Nanobody variants against a bacterial secretion activator protein

The surface that this nanobody covered on its target, a bacterial secretion activator protein, had two main parts. One was a largely looped stretch near the amino terminus, with glycines and acidic side chains. The other was a helical patch near the carboxyl terminus, where aromatic rings sat among charged residues.

The target sequence: MNFEQAIEHVLSSEGGFTMDADDPGNWTGGKKGKGILHGTKFGISAASYPGLNIKNLSRPEAIQIYKRDFWDKYKVDTLPSQIRLHFFDVCVNSGISRAVKILQRSLGVTADGDFGPVTVKNLSKANVWKYARERSDFYINHVKLYPVKQKYLAGWIGRVLDVTENSF

The starting nanobody: ELQLVESGGGLVQAGGSLTVSCAASGFTLYGYYMGWSRQAPGKERELVAAIYAGGSTEYADTVKGRFTISRDNAKNTLYLQMNSLKPEDTAMYYCAKANFGLDGSFRYWGQGTQVTVSG

The two are predicted to dock like this:
């Protein structure tokens, strides 16, 4: 699994330019009505990139942002190939701290969210099925904390299965 | 590239029925949280119907019992069947898609189709 394969899978669920005022991610302040309504394009949001000209963002430029700020920043190409797509997908959808904690639980090490020497030493234990299990457990436990989100659980588990299938 | 294209809007007499459609391309709509929202002139956009990956549905109280959301996975199309239409149902109707984030927010919207209810 290389970046070119992974980014195509991630972008398959992203669309073109949108400026819906009801989406907090479209505001540079990260909340409805906070900052400037700049929108989202290719999954690149004003909330995450408040100074970026979202409207005029090209697809190649969006791909470079994903490579720079996710794939290269978190050294995804140094991870075992079978977990790269899951790790990248969680980074994009739920953030780096969550992606690292899921990895750490799948390796049987302390899930502190810090990609440090103990995590690196244990990467040989990486297993796509263990990662998928821990990702699923995260969503299940999240619903326990926030029961109103139960309606999303089937979609989240379906995504885990799709990413697992595409990790081979 | 993901696209959502609404169609089927038009002018309808009060008490009548209308079905609007949303053709999805660039992704398979099965497996996503999808919805219909509407916006009348001078009003905020409101969610009127939603369908979840598992097939369950939700409706705004103002349309419950009159509107039905459905999907045809073979045609990759989302539908809103609107019955017993009222003048206050007059609005631009938008198809929407959420991603896999934890907040379930709709991120992608079509350009909309106008429904006008007279009488």
């Amino acid at each position: 699994m290389n970046f070119e394969q992974a980014i195509e899978h991630v972008l398959s669920s992203e669309g073109g330019f949108t400026m819906d005022a009801d989406d907090p991610g479209n505001w540079t302040g990260g909340k409805k009505g906070k900052g400037i309504l700049h929108g989202t394009k290719f999954g690149i949001s004003a909330a995450s990139y408040p100074g970026l000209n979202i409207k005029n963002l090209s697809r190649p430029e969006a791909i470079q942002i994903y490579k720079r700020d996710f794939w290269d920043k978190y050294k995804v190409d140094t991870l075992p190939s079978q977990i790269r797509l899951h790790f990248f997908d969680v980074c994009v959808n739920s953030g780096i701290s969550r992606a690292v904690k899921i990895l750490q639980r799948s390796l049987g090490v302390t899930a502190d969210g810090d990609f440090g020497p103990v995590t690196v030493k244990n990467l040989s234990k990486a297993n796509v099925w263990k990662y998928a299990r821990e990702r699923s457990d995260f969503y299940i436990n999240h619903v326990k904390l926030y029961p109103v989100k139960q309606k999303y659980l089937a979609g989240w588990i379906g995504r885990v299965l799709d990413v697992t299938e595409n990790s081979f | 590239e993901l696209q959502l294209v609404e169609s089927g809007g038009g002018l309808v007499q009060a008490g009548g029925s209308l079905t609007v459609s949303c053709a999805a391309s660039g992704f398979t709509l099965y497996g996503y949280y999808m919805g219909w929202s509407r916006q009348a002139p001078g009003k905020e956009r409101e969610l009127v119907a939603a369908i979840y990956a598992g097939g369950s549905t939700e409706y705004a109280d103002t349309v419950k019992g009159r509107f039905t959301i459905s999907r045809d996975n073979a045609k990759n199309t989302l539908y809103l069947q609107m019955n017993s239409l009222k003048p206050e149902d007059t609005a631009m109707y938008y198809c929407a898609k959420a991603n896999f984030g934890l907040d379930g927010s709709f991120r992608y919207w079509g350009q909309g189709t106008q429904v006008t209810v007279s009488g």

Every structure and outcome described here was computed, and none was measured. Residues are numbered sequentially along each chain, without an antibody numbering scheme.

Trial 1 made the substitution Asn99Thr in the binder's CDR3, where the asparagine hydrogen-bonded to the target's Glu14. The predicted call: worse than the starting design. The variant could not be placed reliably on the target, but a plausible reading was that threonine's hydroxyl, closer to the backbone, failed to reach the glutamate.

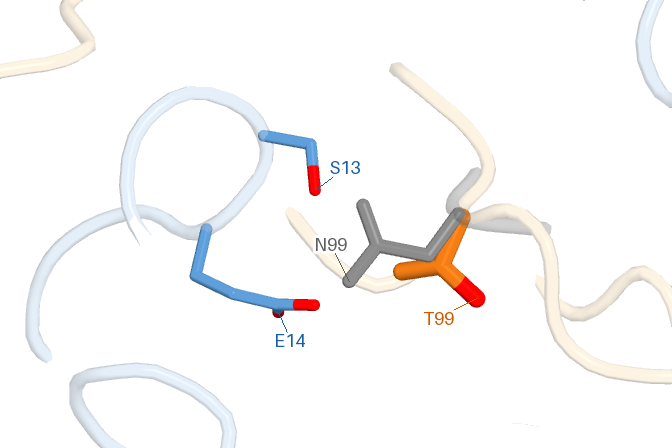
Asn99Thr is shown with the old side chain in gray, the new one in orange, and target Ser13 and Glu14 in blue. Here and below, any dashes link polar atoms that lie close in one sampled model; the text goes by what most predictions agree on, which may be fewer bonds.

In trial 2 the binder was altered by Tyr33Leu in CDR1 and Phe100Leu in CDR3. Tyr33 had rested against target Tyr152, while Phe100 lay against target Gly155, Trp156 and Arg159, its backbone hydrogen-bonded to Trp156. The modelled grip loosened, and no dependable structure emerged. Leucine may have covered that helix less well than a flat phenyl ring, although the two substitutions could not be judged separately.

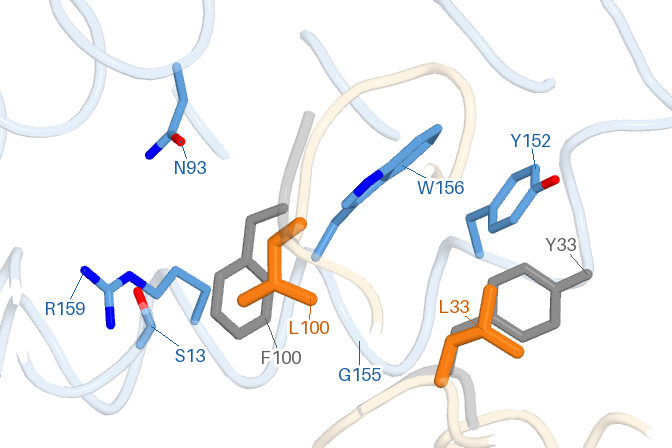
Phe100Leu and Tyr33Leu are shown with target residues including Tyr152, Gly155, Trp156 and Arg159.

Trial 3 was Gly31Glu, at a CDR1 glycine that only grazed target Gly155. According to the structural model, it decreased binding. The new pose was uncertain, but the target's Asp162 lay nearby, so repulsion between two acids was a reasonable suspicion.

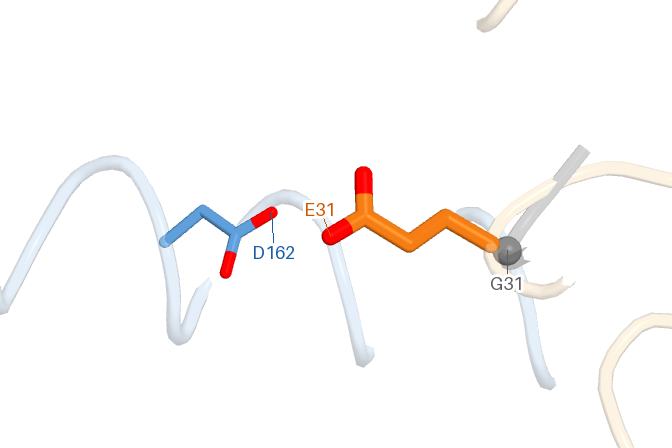
Gly31Glu is shown with target Asp162.

Trial 4 introduced Asp103Trp in CDR3, where the aspartate made only faint contact with target Tyr152. One would expect this variant, compared with the running best, to bind far more weakly. With no trustworthy pose, contacts could not explain so large a loss. The bulky ring may have crowded the interface, or the aspartate may have helped shape the loop.

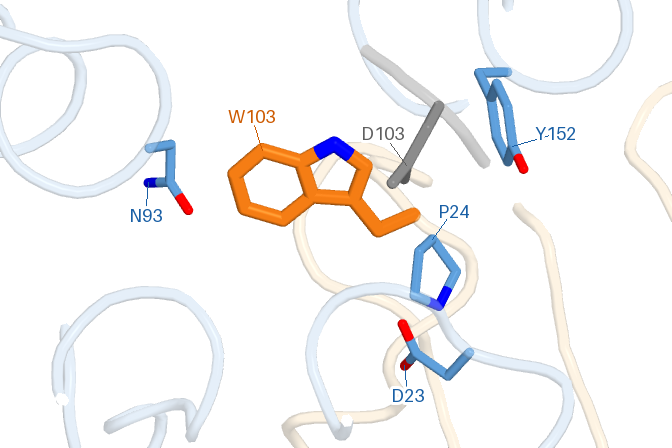
Asp103Trp is shown with target Asp23, Pro24, Asn93 and Tyr152.

Trial 5 paired Phe27Ser in CDR1 with Arg107Tyr in CDR3. The phenylalanine had brushed target Ser12, and the arginine had formed a salt bridge with target Asp23. When it came to this pair, predicted binding got worse. The binder's placement was unresolved, and either the lost charge or the loss of a ring supporting CDR1 could have been responsible.

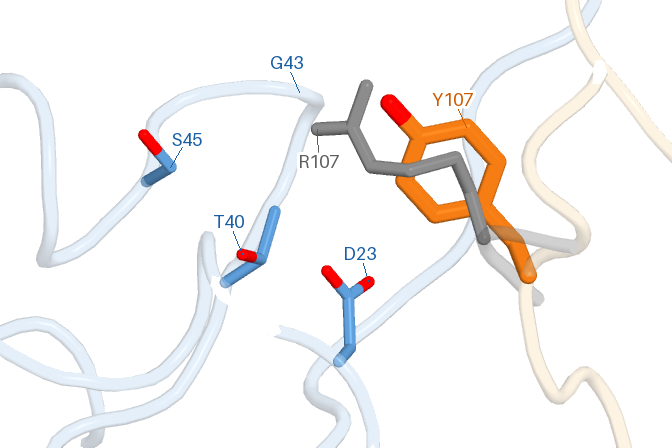
Arg107Tyr is shown with target Asp23, Thr40, Gly43 and Ser45.

Trial 6 combined Asp103Met and Ser105Met in CDR3. Asp103 scarcely met target Tyr152, and Ser105 had no consistent partner on the target. The computed call: far worse, with no reliable pose. Both variants lacking Asp103 had thus fared very badly, suggesting that a small acidic residue mattered there, although Met105 could have shared the blame.

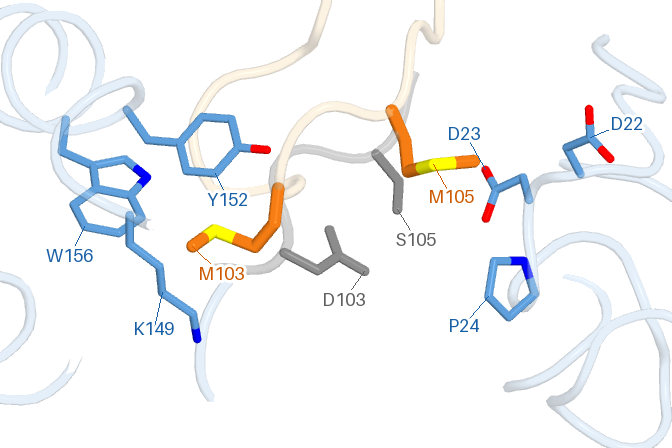
Asp103Met and Ser105Met are shown with target residues including Asp23, Lys149 and Tyr152.

In trial 7 the binder was altered by Ala53Ser in CDR2, where the alanine sat against target Ala154. Its predicted hold weakened. No clear structure resulted, but a hydroxyl plausibly suited this small nonpolar contact less well than a methyl group. The starting design was still the running best.

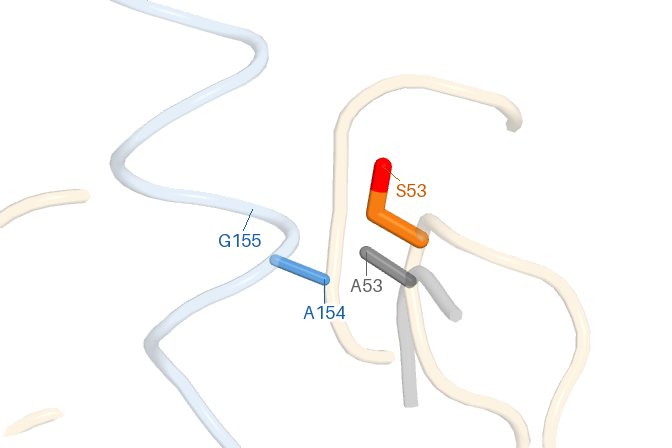
Ala53Ser is shown with target Ala154 and Gly155.

Trial 8 was Tyr33Asp, replacing the CDR1 ring that leaned on target Tyr152. According to the structural model, binding increased greatly, and this variant became the running best. Asp33 hardly reached Tyr152, while the binder's Glu58 gained a close contact with target Lys151. Those changes did not fully explain the size of the gain. Perhaps a short acid suited the neighbourhood of that lysine in a way that neither tyrosine nor leucine could.

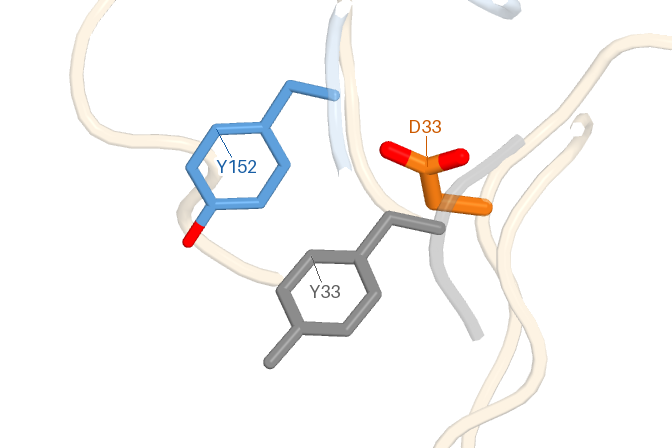
Tyr33Asp is shown with target Tyr152.

Trial 9 made Gly104Trp, at a CDR3 glycine in slight contact with target Tyr152. One would expect this variant to bind about as tightly as the running best, and it was not kept. The tryptophan settled against Tyr152, but the binder's Leu102 lost its contact with target Tyr139, so gain and loss may have cancelled.

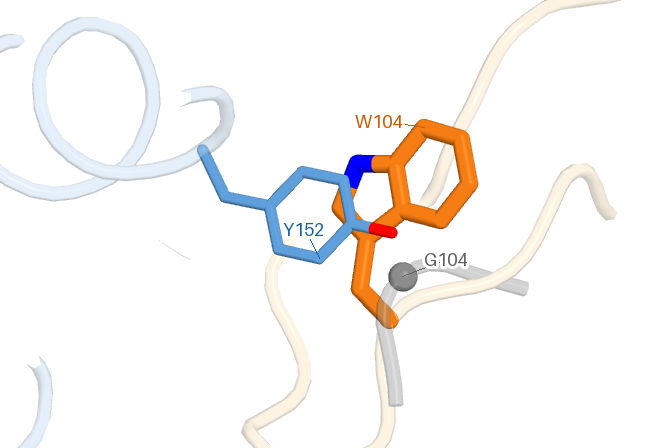
Gly104Trp is shown with target Tyr152.

Trial 10 brought together Gly31Lys in CDR1 and Gly101Arg in CDR3. Gly31 had skimmed target Gly155, and the backbone of Gly101 had hydrogen-bonded to target Trp156. Here predicted binding got better, and both substitutions were carried forward. Lys31 lay against target Asp162 and formed a salt bridge with it. Arg101 gave up the backbone bond and lightly touched target Glu14, Gly43, Val92, Asn93 and Trp156. Charge pairing at position 31 would also fit the earlier loss with glutamate, but neither substitution was tested alone.

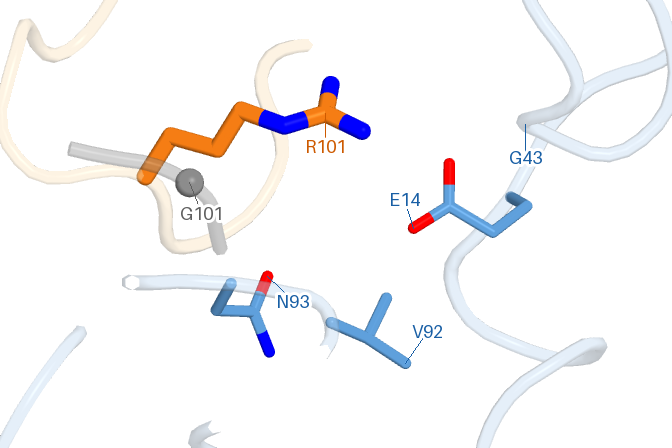
Gly101Arg is shown with target Glu14, Gly43, Val92 and Asn93.

Trial 11 was Tyr32Phe, at a CDR1 ring resting on target Ser13. The predicted call: no real difference, so tyrosine stayed. Phenylalanine made the same contact, which suggested that the hydroxyl contributed little.

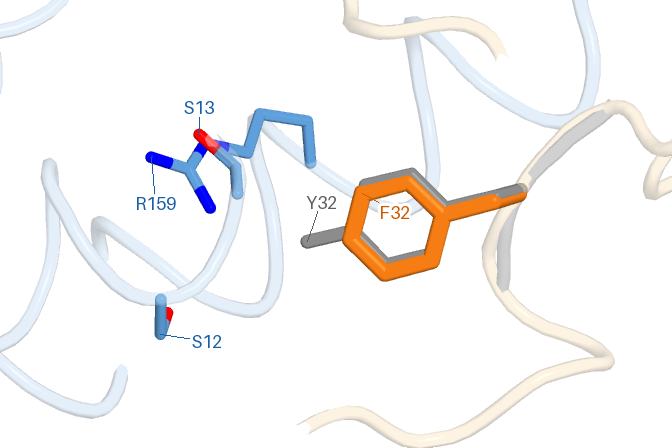
Tyr32Phe is shown with target Ser12, Ser13 and Arg159.

In trial 12 the binder was altered by Tyr108Glu in CDR3. The tyrosine had lain across target Glu14 and Gly15, hydrogen-bonding to Glu14 and to the Gly15 backbone. The modelled grip remained much as it was, and the substitution was set aside. Glutamate preserved both interactions with Gly15 but brought a negative charge close to Glu14. The retained contacts may have mattered more than that repulsion.

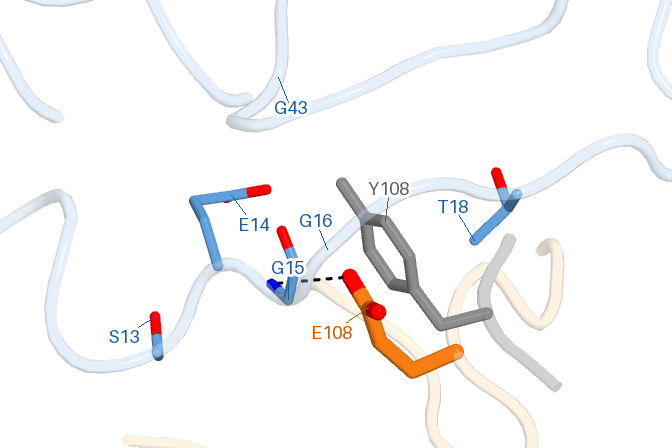
Tyr108Glu is shown with target residues including Glu14, Gly15 and Thr18.

Trial 13 joined Gly26Ala in CDR1 to Arg107Leu in CDR3. The glycine had just reached target Ser12, while the arginine lay against target Asp23 in a salt bridge. According to the structural model, binding was essentially unaffected, and neither substitution was retained. Ala26 stayed marginal, Leu107 only brushed target Thr18 and Asp23, and the binder's Asn99 gained a hydrogen bond to target Ser13. The salt bridge seemed dispensable or compensated here, a caution against blaming it alone for trial 5.

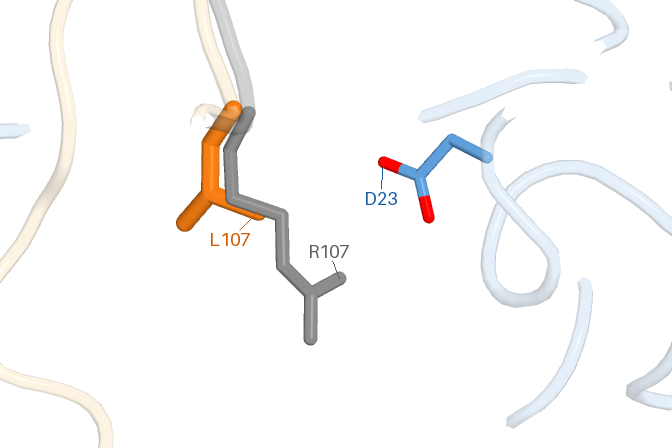
Arg107Leu is shown with target Asp23.

Trial 14 made Tyr108Thr, again replacing the binder's ring over target Glu14 and Gly15. One would expect about the same affinity as the running best, which stayed in place. Threonine lost the Glu14 contacts but still sat against Gly15 and hydrogen-bonded to its backbone. All three residues tried at this position managed that, which probably explained their similar standing.

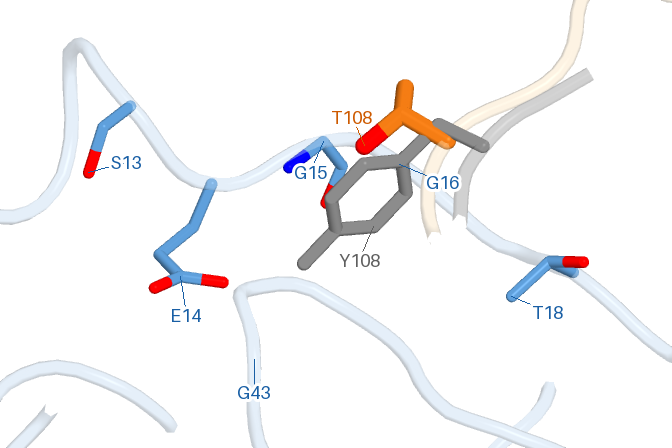
Tyr108Thr is shown with target residues including Glu14, Gly15 and Thr18.

Trial 15 was Leu102Ile in CDR3. The leucine nestled among target Phe138, Tyr139, His142 and Trp156, with its backbone hydrogen-bonded to target Lys149. When it came to this swap, computed binding stayed about where it was, and leucine was kept. Isoleucine reproduced those contacts, so the aromatic pocket apparently accepted either branching of an equally sized hydrophobic side chain.

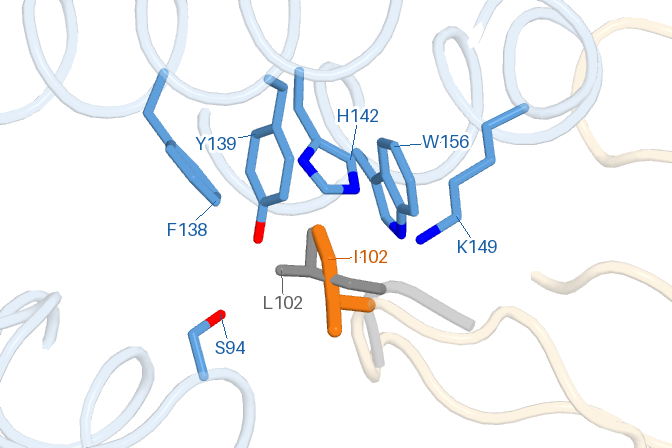
Leu102Ile is shown with target residues including Phe138, Tyr139, His142 and Trp156.

Trial 16 combined Lys31Val and Arg101Gly. The binder's lysine had been paired with target Asp162, and its arginine had made glancing contacts around target Glu14, Val92 and Asn93. The predicted call: worse, so the running best stood. Val31 scarcely touched target Gly155 and Asp162, while the backbones of binder Gly101 and Phe100 regained hydrogen bonds to target Trp156. Those bonds apparently did not make up for removing two positive side chains, whose separate contributions remained unknown.

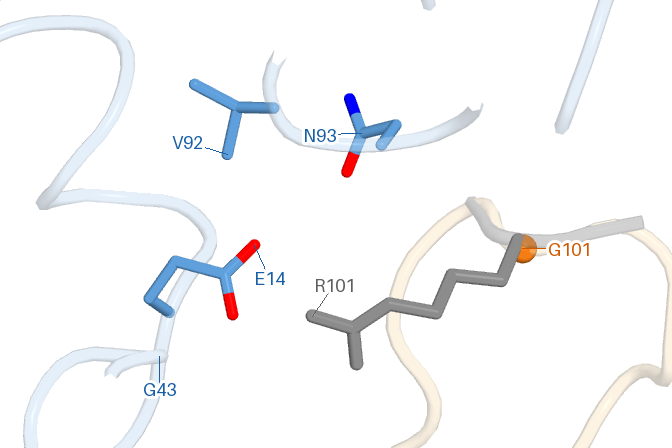
Arg101Gly is shown with target Glu14, Gly43, Val92 and Asn93.

In trial 17 the binder's CDR3 was altered by Gly104Val and Ser105Arg. The glycine had only grazed target Tyr152, and the serine had made no lasting target contact. The predicted grip tightened, and both substitutions were kept. Val104 pressed against target Tyr152 and Trp156, while Arg105 lay along target Asp23 and Pro24, forming a salt bridge with Asp23. The binder's Phe100 also recovered its backbone hydrogen bond to Trp156. Valine may have filled space without disturbing its neighbours as tryptophan had, and arginine plausibly suited the acidic loop, but the credit belonged to the pair.

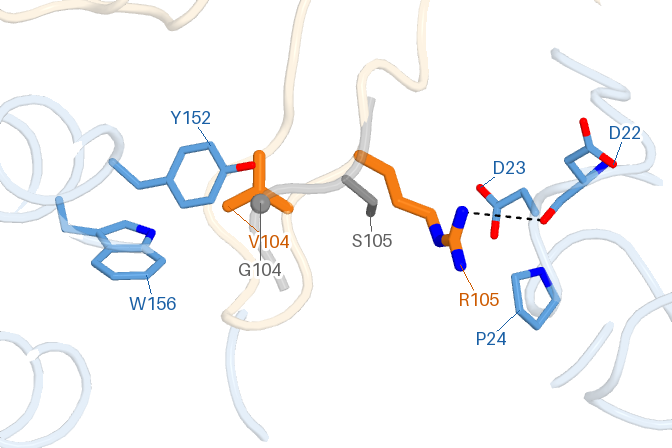
Ser105Arg and Gly104Val are shown with target Asp22, Asp23, Pro24, Tyr152 and Trp156.

That variant was the best overall. It carried Gly31Lys, Tyr33Asp, Gly101Arg, Gly104Val and Ser105Arg, ranked far above the start, and had a confidently predicted interface.

Its sequence: ELQLVESGGGLVQAGGSLTVSCAASGFTLYKYDMGWSRQAPGKERELVAAIYAGGSTEYADTVKGRFTISRDNAKNTLYLQMNSLKPEDTAMYYCAKANFRLDVRFRYWGQGTQVTVSG

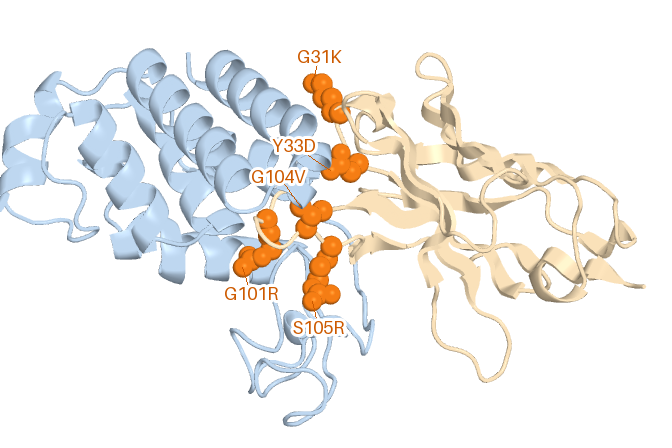
The whole final complex is shown with the target in pale blue, the binder in pale orange, and side chains that differ from the start as orange spheres.

What did this target want from a binder? The predictions favored a hydrophobic CDR3 against its helical patch: phenylalanine at binder position 100, leucine or isoleucine at 102, and valine at 104, all touching target Trp156. Around that core they favored positive side chains, with Lys31 facing target Asp162, Arg105 facing target Asp23, and Arg101, which in the final model hydrogen-bonded to the backbone of target Val92. The evidence for those three, and for Val104, came from paired substitutions. The clearest single preference was for aspartate over tyrosine at binder position 33.

Along the target's amino-terminal stretch, the predictions accepted either tyrosine or phenylalanine at binder position 32, and several side chains at 108 that could bond to the target's Gly15 backbone. They argued against an acid at binder position 31, serine at 53, threonine at 99, leucines at 33 and 100 together, and Ser27 combined with Tyr107. Most strongly, they disfavored variants with a large hydrophobic residue in place of the binder's Asp103, even though that aspartate hardly touched the target.